Side-chain replacements in a minibinder against an aldose dehydrogenase family protein

The starting design was a 66-residue minibinder modelled against an aldose dehydrogenase family protein from Alcaligenaceae, possibly a single domain of it.

Target sequence: MLARWSRIDVLVNNAAVVTPGDKVGDLSASHWHQALSINLIGAWLMSKWALAPMRRAGRGVVINVASQLGSVAAVGRGAYGTSKAGLIALARAIAVDHADEGIRAMSLSPGAVLTGRVLRRYGDAEAARQALAPRYPSGRLGEVEEIARTALFLMSKDAAFITGTDVRVDGGYTAV

Starting binder: MKIKVTINVKKPDGNVSFDLNITFDDDNKEDLEKALKKLEDDDDDDEDNEDQKELAKAIIELLKKQ

The two are predicted to dock like this:
Amino acid sequence: MLARWSRIDVLVNNAAVVTPGDKVGDLSASHWHQALSINLIGAWLMSKWALAPMRRAGRGVVINVASQLGSVAAVGRGAYGTSKAGLIALARAIAVDHADEGIRAMSLSPGAVLTGRVLRRYGDAEAARQALAPRYPSGRLGEVEEIARTALFLMSKDAAFITGTDVRVDGGYTAV
Amino acid sequence: MKIKVTINVKKPDGNVSFDLNITFDDDNKEDLEKALKKLEDDDDDDEDNEDQKELAKAIIELLKKQ
């Protein structure tokens, strides 16, 4: 049990909730608090926990799974987007604070990804593409595996000079 | 890569008593299989957590192929 938690090489802060589609001025304080508490404060707490053994070891990687909405806005997504922008900033802060301790930190910001949830929301993949793909210069949604492959690269030695940045995997959504 | 990875999949929302964290050594096939089973056995199927489980599963599946 103790050995399981005494070494951590990589932390992926991936937990999140979305909020109802209310505009910023209409969203309840309860939902605002939930988004920030789960999406942002939870990641900070996990990071504090993981950083202790990483600092002792002199190595570690923290990846904050954020969102394209951490960098741009969409109607009805204000609390979610704020929390994801916070994750981008948190990763940058961890990177700057702990780089001299051998720790890298970055955010990973997906665009729309074809998941089971998206399939249920739109009925099928073609419907999801028709609704969402026009928003992307690439003309398509991402695949879960494309996000996962980026995460694997970021945790590898091949990414040793990547830190303090937001790695966008969003088909160009935030480039326009 | 010989690394120990922790993926945070969900956080408590006031009435939930635990996080779901998936921890494994990337080069240990038994750990990877246990991690996948833990994701599958979590029957707290909140729609908000599905994307998080899918990403965690995809990472583990890719590591199995290395």

The binder's first strand paired with the target strand around Val10 and Val12. Its second helix laid hydrophobic side chains against the target helix bearing Ala148 and Leu152, and acidic ones against target Arg117 and Arg120. All structures and effects described here came from computation, not from experiment. Each mutant was compared with the parent sequence, meaning the best design up to that point.

1. K11R altered the binder's second strand, where lysine had rested on target Ile38 and Gly42. The mutant was a better predicted binder and became the parent sequence. Arginine only grazed Ile38, so its own contacts did not explain the gain. The first strand also shifted register, with binder residue 2 taking over the backbone pairing of residue 4.

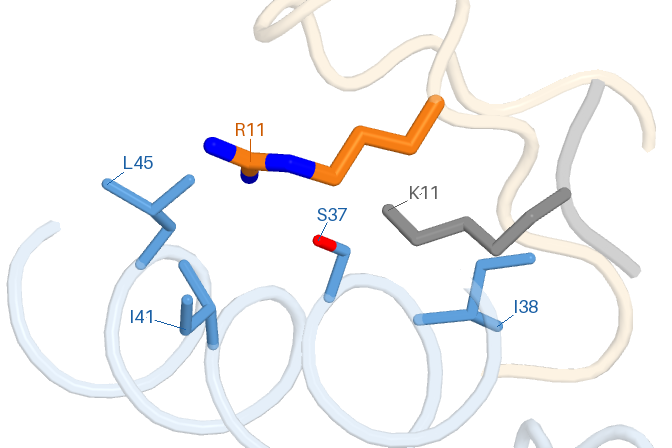
K11R near target Ser37 and Ile38, with the old binder superimposed on the new pose; old side chains are gray, new ones orange and target residues blue. Each close-up shows one of several predicted models, with close polar atoms joined by dashes; only those that persist from model to model count as bonds in the text.

2. E54Q and I59P both fell in the second helix. The glutamate had touched target Thr115 and Val144 and hydrogen-bonded to the Gly116 backbone, while the isoleucine had covered Ala148 and Leu152. Predicted binding was far worse, and no reliable pose emerged. Proline, which cannot donate a helical hydrogen bond, was the likelier cause.

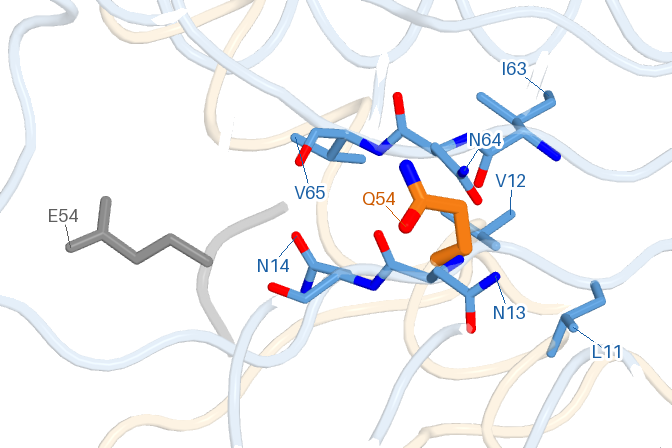
E54Q, superimposed on the parent pose, with target Asn13, Asn14 and Val65.

3. I3V shortened a strand residue lying on target Val10 and Met155, and L55D replaced a helix leucine lying on Ile147 and Ala148. This mutant was a far poorer predicted binder and could not be placed with confidence. Burying a carboxylate in a hydrophobic patch probably cost more than trimming the isoleucine.

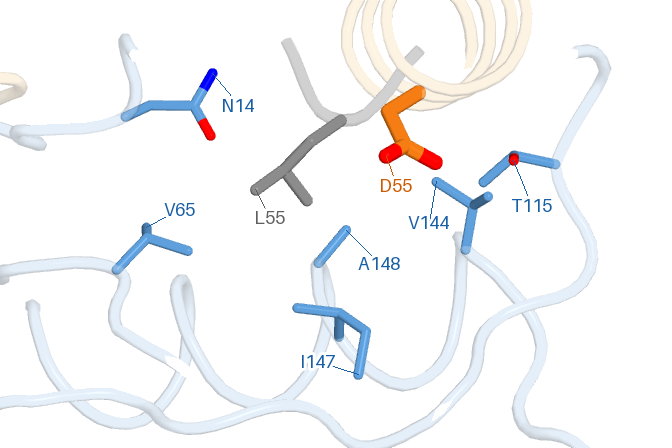
L55D, superimposed on the parent pose, with target Val144, Ile147 and Ala148.

4. K4R changed a strand lysine that touched target Ile8, Leu11, Met46 and Trp49, and E54D shortened the glutamate beside Thr115, Gly116 and Val144. The mutant was predicted to bind about as well as the parent sequence, which was retained. Arginine kept the backbone pairing and aspartate still bonded to Gly116, suggesting that the essential interactions had survived.

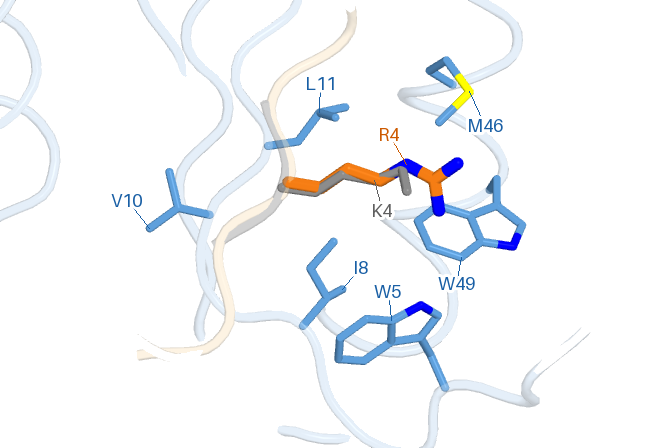
K4R with target Ile8, Leu11, Met46 and Trp49.

5. K2I and K4E replaced first-strand lysines, the former beside target Arg7 and the latter against Ile8, Leu11, Met46 and Trp49. S17Y and N49A changed residues without steady target contacts. The combination was predicted to bind better and became the parent sequence. Binder Ile2 reached target Trp5 and Ile8 as well as Arg7, and both strand positions kept their backbone bonds. Added hydrophobic packing and less positive charge near Arg7 may have helped, although no replacement was tested alone.

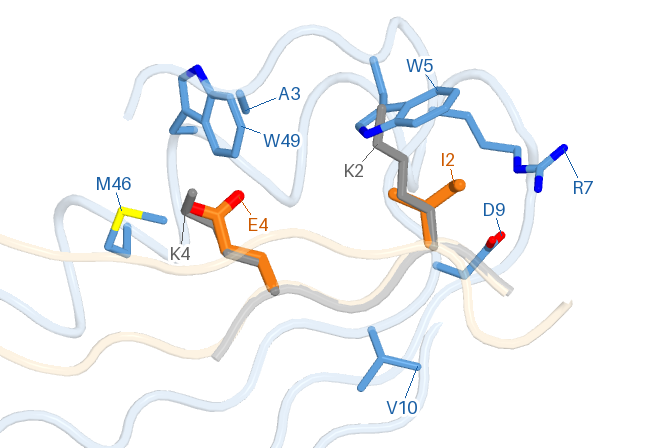
K4E and K2I with target Trp5, Arg7, Met46 and Trp49.

6. V5F enlarged a strand residue touching target Val12 and Asn14. D51N neutralized a helix aspartate that hydrogen-bonded to Thr115 and formed a salt bridge with Arg117. The result was a far poorer predicted binder. Phenylalanine touched only Val12, while asparagine kept the Thr115 bond but lost Arg117. The missing charge pair was a plausible cause.

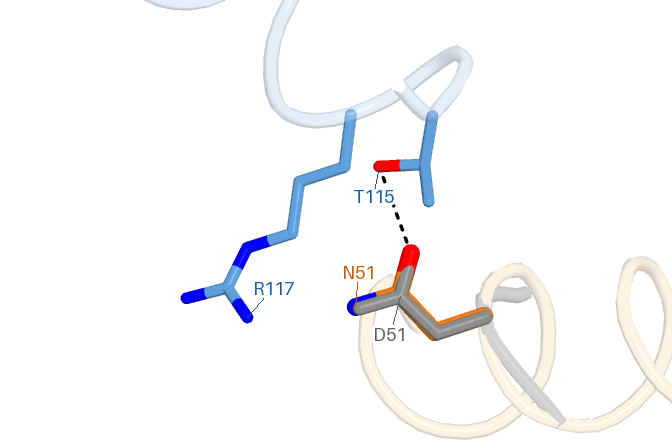
D51N with target Thr115 and Arg117.

7. V9F and Q52W introduced aromatic rings. The second-strand valine had contacted target Ala15 and Ile38, and the helix glutamine had lain against Asn14 and Ala15. The mutant was predicted to bind far worse. Both new residues met Ala16 instead, phenylalanine only faintly, although the backbone bond from position 52 to Asn14 remained. The rings may have been too bulky for this target loop.

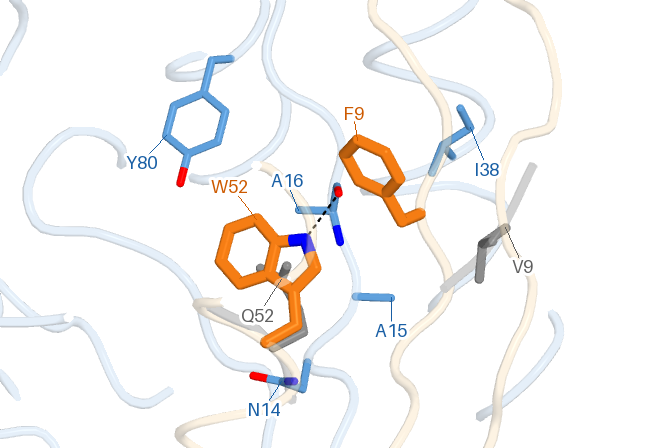
Q52W and V9F with target Asn14, Ala15, Ala16 and Ile38.

8. V5F, at the valine beside target Val12 and Asn14, was now paired with I59L, at the isoleucine over Ala148 and Leu152. Predicted binding was essentially unchanged, and the parent sequence stayed. Phenylalanine kept the valine's partners, and leucine added Ala151. This tolerance of V5F pointed to D51N as the main liability in mutant 6.

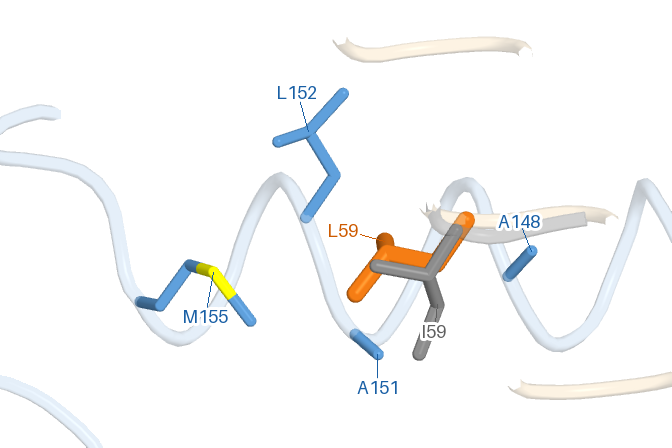
I59L with target Ala148, Ala151 and Leu152.

9. T6K replaced a strand threonine hydrogen-bonded to the target backbone at Val12, Asn14 and Ala15. F18I replaced a loop phenylalanine resting on Gly42, Leu45 and Met46. This pair gave a far poorer predicted binder. Lysine kept main-chain pairing but lacked the hydroxyl's bonds, and isoleucine made no steady contact. Either loss could have been responsible.

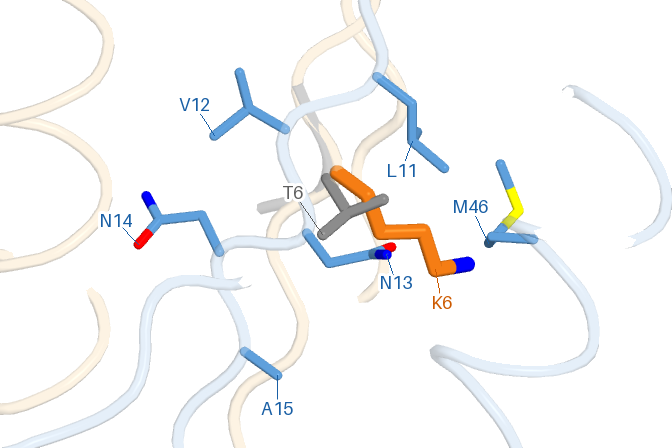
T6K with target Val12, Asn14, Ala15 and Met46.

10. I2F and E4S altered strand residues that touched target Trp5, Arg7 and Ile8, and Leu11, Met46 and Trp49, respectively. Q52P changed the glutamine at Asn14 and Ala15, and K38W a first-helix residue with no steady contact. The mutant was predicted to bind far worse. Phenylalanine packed only against Arg7 and serine only against Trp49. Proline kept the glutamine's contacts but may have strained the helix, so the cause remained ambiguous.

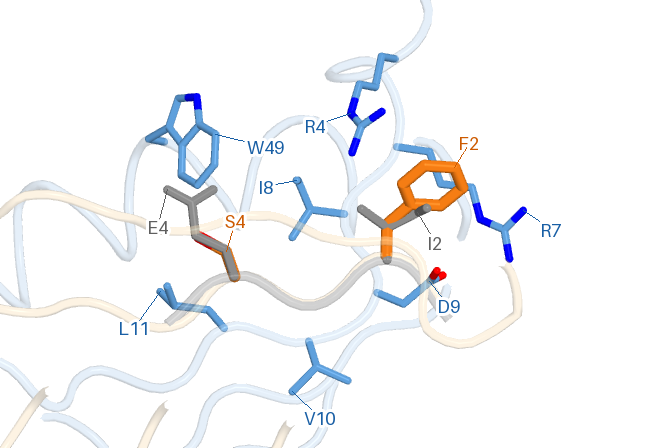
I2F and E4S with target Arg7, Ile8, Leu11 and Trp49.

11. E4I replaced the glutamate near target Leu11, Met46 and Trp49, and I7M a loop residue grazing Asn14 and Ala15. In the helix, E47T changed a residue without steady contacts and I59T the one covering Ala148 and Leu152. The mutant was a poorer predicted binder. Position 4 traded Met46 for Ile8, and positions 7 and 47 made only faint contacts. Binder Thr59 lost Ala148, suggesting that a small polar side chain suited this patch poorly.

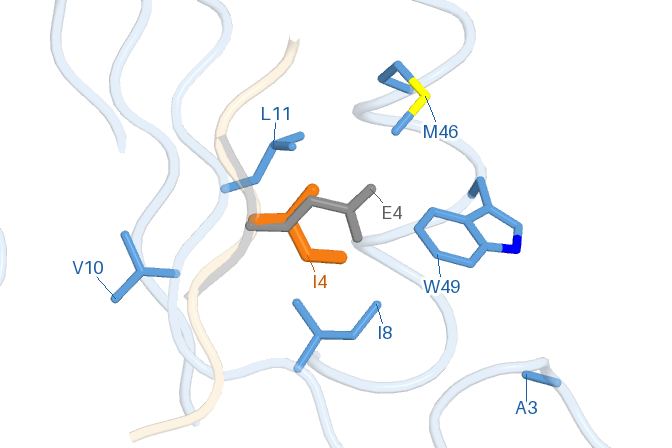
E4I with target Ile8, Leu11, Met46 and Trp49.

12. I7T and Q52E changed residues beside target Asn14 and Ala15. R11I removed an arginine that now touched His33 and Ile38 and bonded to Ser37, and L55V shortened the leucine on Ile147 and Ala148. Together they were predicted to bind worse. Positions 7 and 52 kept their contacts, while binder Ile11 lost the Ser37 bond. Valine left the hydrophobic patch for Asn14, perhaps because it was too short to reach.

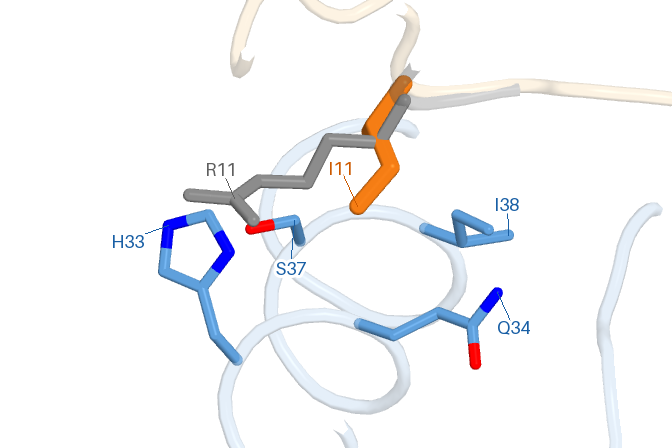
R11I with target His33, Gln34, Ser37 and Ile38.

13. E50D shortened a helix glutamate that touched target Arg117 and paired with Arg120, while L55A truncated the leucine over Ile147 and Ala148. A far poorer predicted binder resulted. Aspartate preserved the salt bridge, but alanine merely brushed Asn14, Val144 and Ala148. Lost hydrophobic packing was the likelier explanation, consistent with the other replacements at position 55.

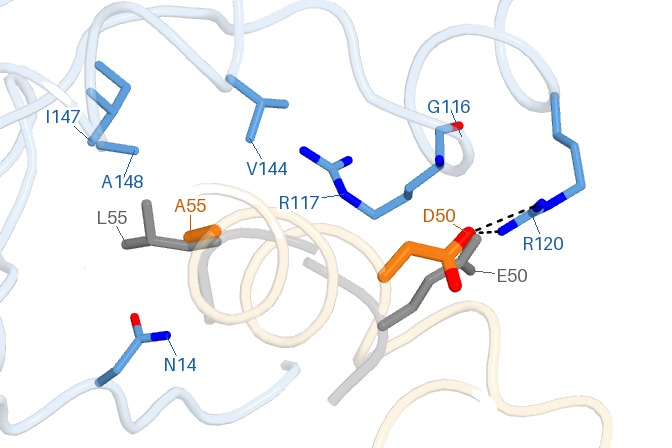
E50D and L55A with target Arg117, Arg120, Ile147 and Ala148.

14. E4M changed the glutamate on target Leu11, Met46 and Trp49, and N21P a loop asparagine grazing Met1 and Met46. D48F replaced a helix aspartate on Val17, and A49S its noncontacting neighbor. The mutant was predicted to bind much as before and was not carried forward. Methionine packed against Ile8 and Leu11, proline against Met46, and phenylalanine against Val18. These positions seemed to accept varied chemistry.

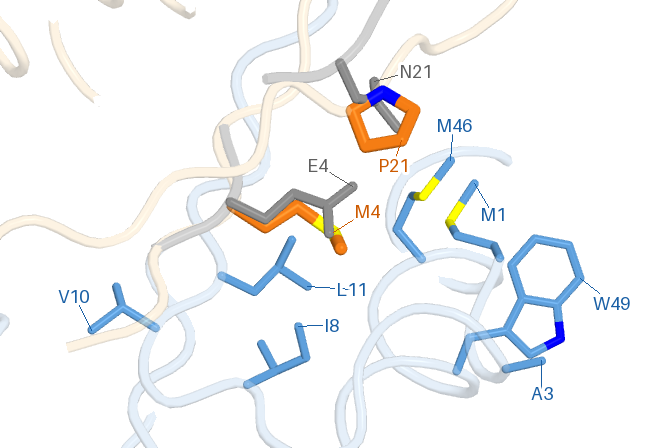
E4M and N21P with target Met1, Ile8, Leu11 and Met46.

15. K10F replaced a second-strand lysine that skimmed target Ile38, and R11N the arginine at His33, Ser37 and Ile38. The mutant was neither a better nor a poorer predicted binder, so the parent sequence stood. Phenylalanine remained peripheral, and asparagine touched Gln34, Ser37 and Ile38 without hydrogen-bonding. The Ser37 bond therefore appeared dispensable.

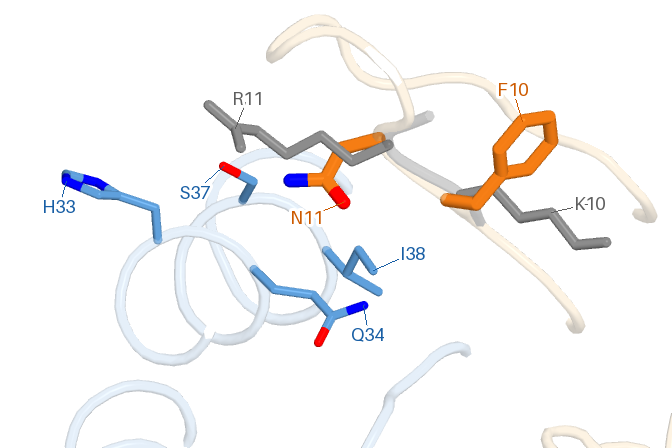
R11N and K10F with target His33, Gln34, Ser37 and Ile38.

16. N8A and D46N changed loop residues, the first in slight contact with target Ala15 and the second without a steady partner. This mutant was a better predicted binder and became the parent sequence. Alanine settled against Ala15, as did binder Phe18, while binder Val16 gained target Val17 and Ile38. A small nonpolar residue may have let the loop sit closer, though D46N could also have contributed.

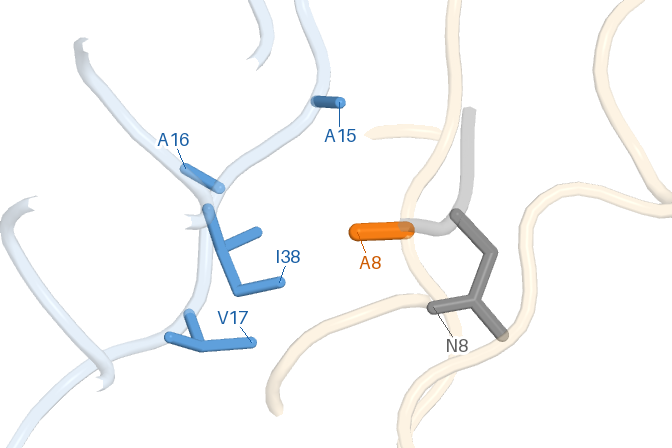
N8A with target Ala15, Ala16, Val17 and Ile38.

17. I2G removed the side chain on target Trp5, Arg7 and Ile8. I59V shortened the residue on Ala148 and Leu152, and L62A the helix leucine on Glu145, Ala148, Arg149 and Leu152. K34R involved no steady contact. The mutant was predicted to bind far worse, and its pose shifted. Glycine lost both packing and strand pairing, valine kept only Ala148, and alanine only Leu152. Weakening the strand and helix together probably unseated the binder.

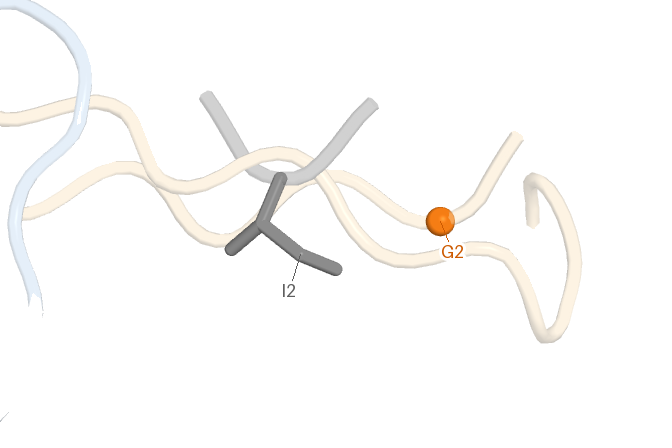
I2G, with the old binder superimposed on the new pose and no target residues in view.

18. E47Y and D48E changed helix residues touching target Arg117 and Val17, respectively. I59L and L62V changed those lying along the target helix from Glu145 to Leu152. Predicted binding was worse. Tyrosine made no steady contact, glutamate only grazed Ala16, leucine moved to Met155, and valine lost Glu145. Since I59L had been tolerated in mutant 8, the other replacements or their combination probably caused the decline.

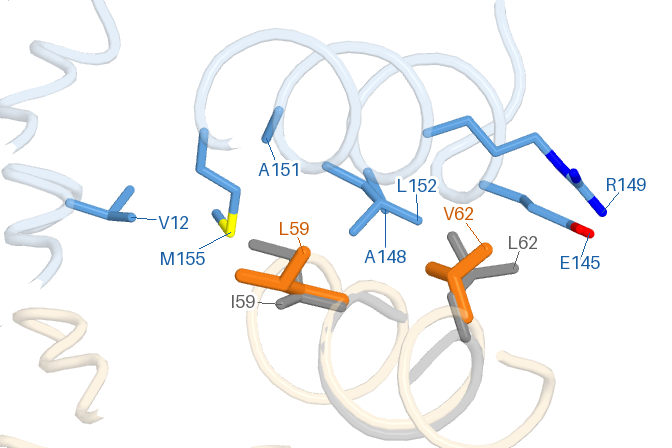
L62V and I59L with target Glu145, Ala148, Leu152 and Met155.

Mutant 16 was the best design overall, combining K2I, K4E, N8A, K11R, S17Y, D46N and N49A. It was predicted to bind far better than the starting design, with a confidently modelled interface.

Final binder: MIIEVTIAVKRPDGNVYFDLNITFDDDNKEDLEKALKKLEDDDDDNEDAEDQKELAKAIIELLKKQ

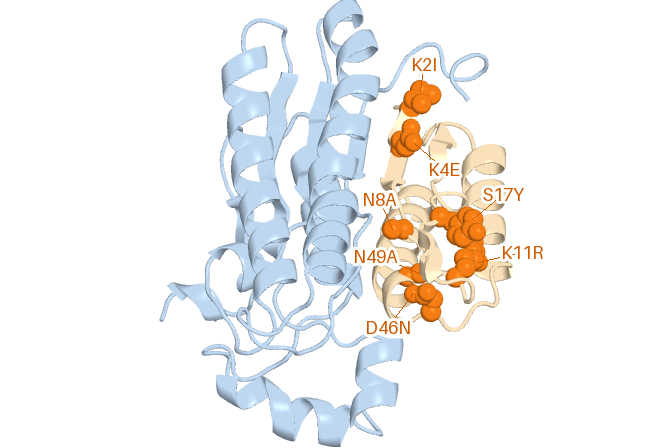
The final complex, with the target pale blue, the binder pale orange and side chains that differ from the start as orange spheres.

The predictions favored a binder strand, at positions 2 to 6, paired with the target backbone from Asp9 to Ala15. Its preferred side chains were isoleucine at 2, against target Trp5 and Ile8, and threonine at 6, for backbone hydrogen bonds, with alanine following at 8. Binder positions 4, 5, 10 and 11 were more permissive. On the helix, the predictions favored acidic residues at 50 and 51 facing target Arg120 and Arg117, glutamine at 52, and a hydrogen-bond acceptor at 54 for Gly116. Leucine-sized hydrophobic residues at 55, 59 and 62 covered target Ile147, Ala148 and Leu152. Although these inferences came mostly from combined replacements, the predictions argued against shrinking or adding polarity to that hydrophobic face, neutralizing binder Asp51, placing proline in the helix, or crowding target Ala15 with aromatic rings at binder positions 9 and 52.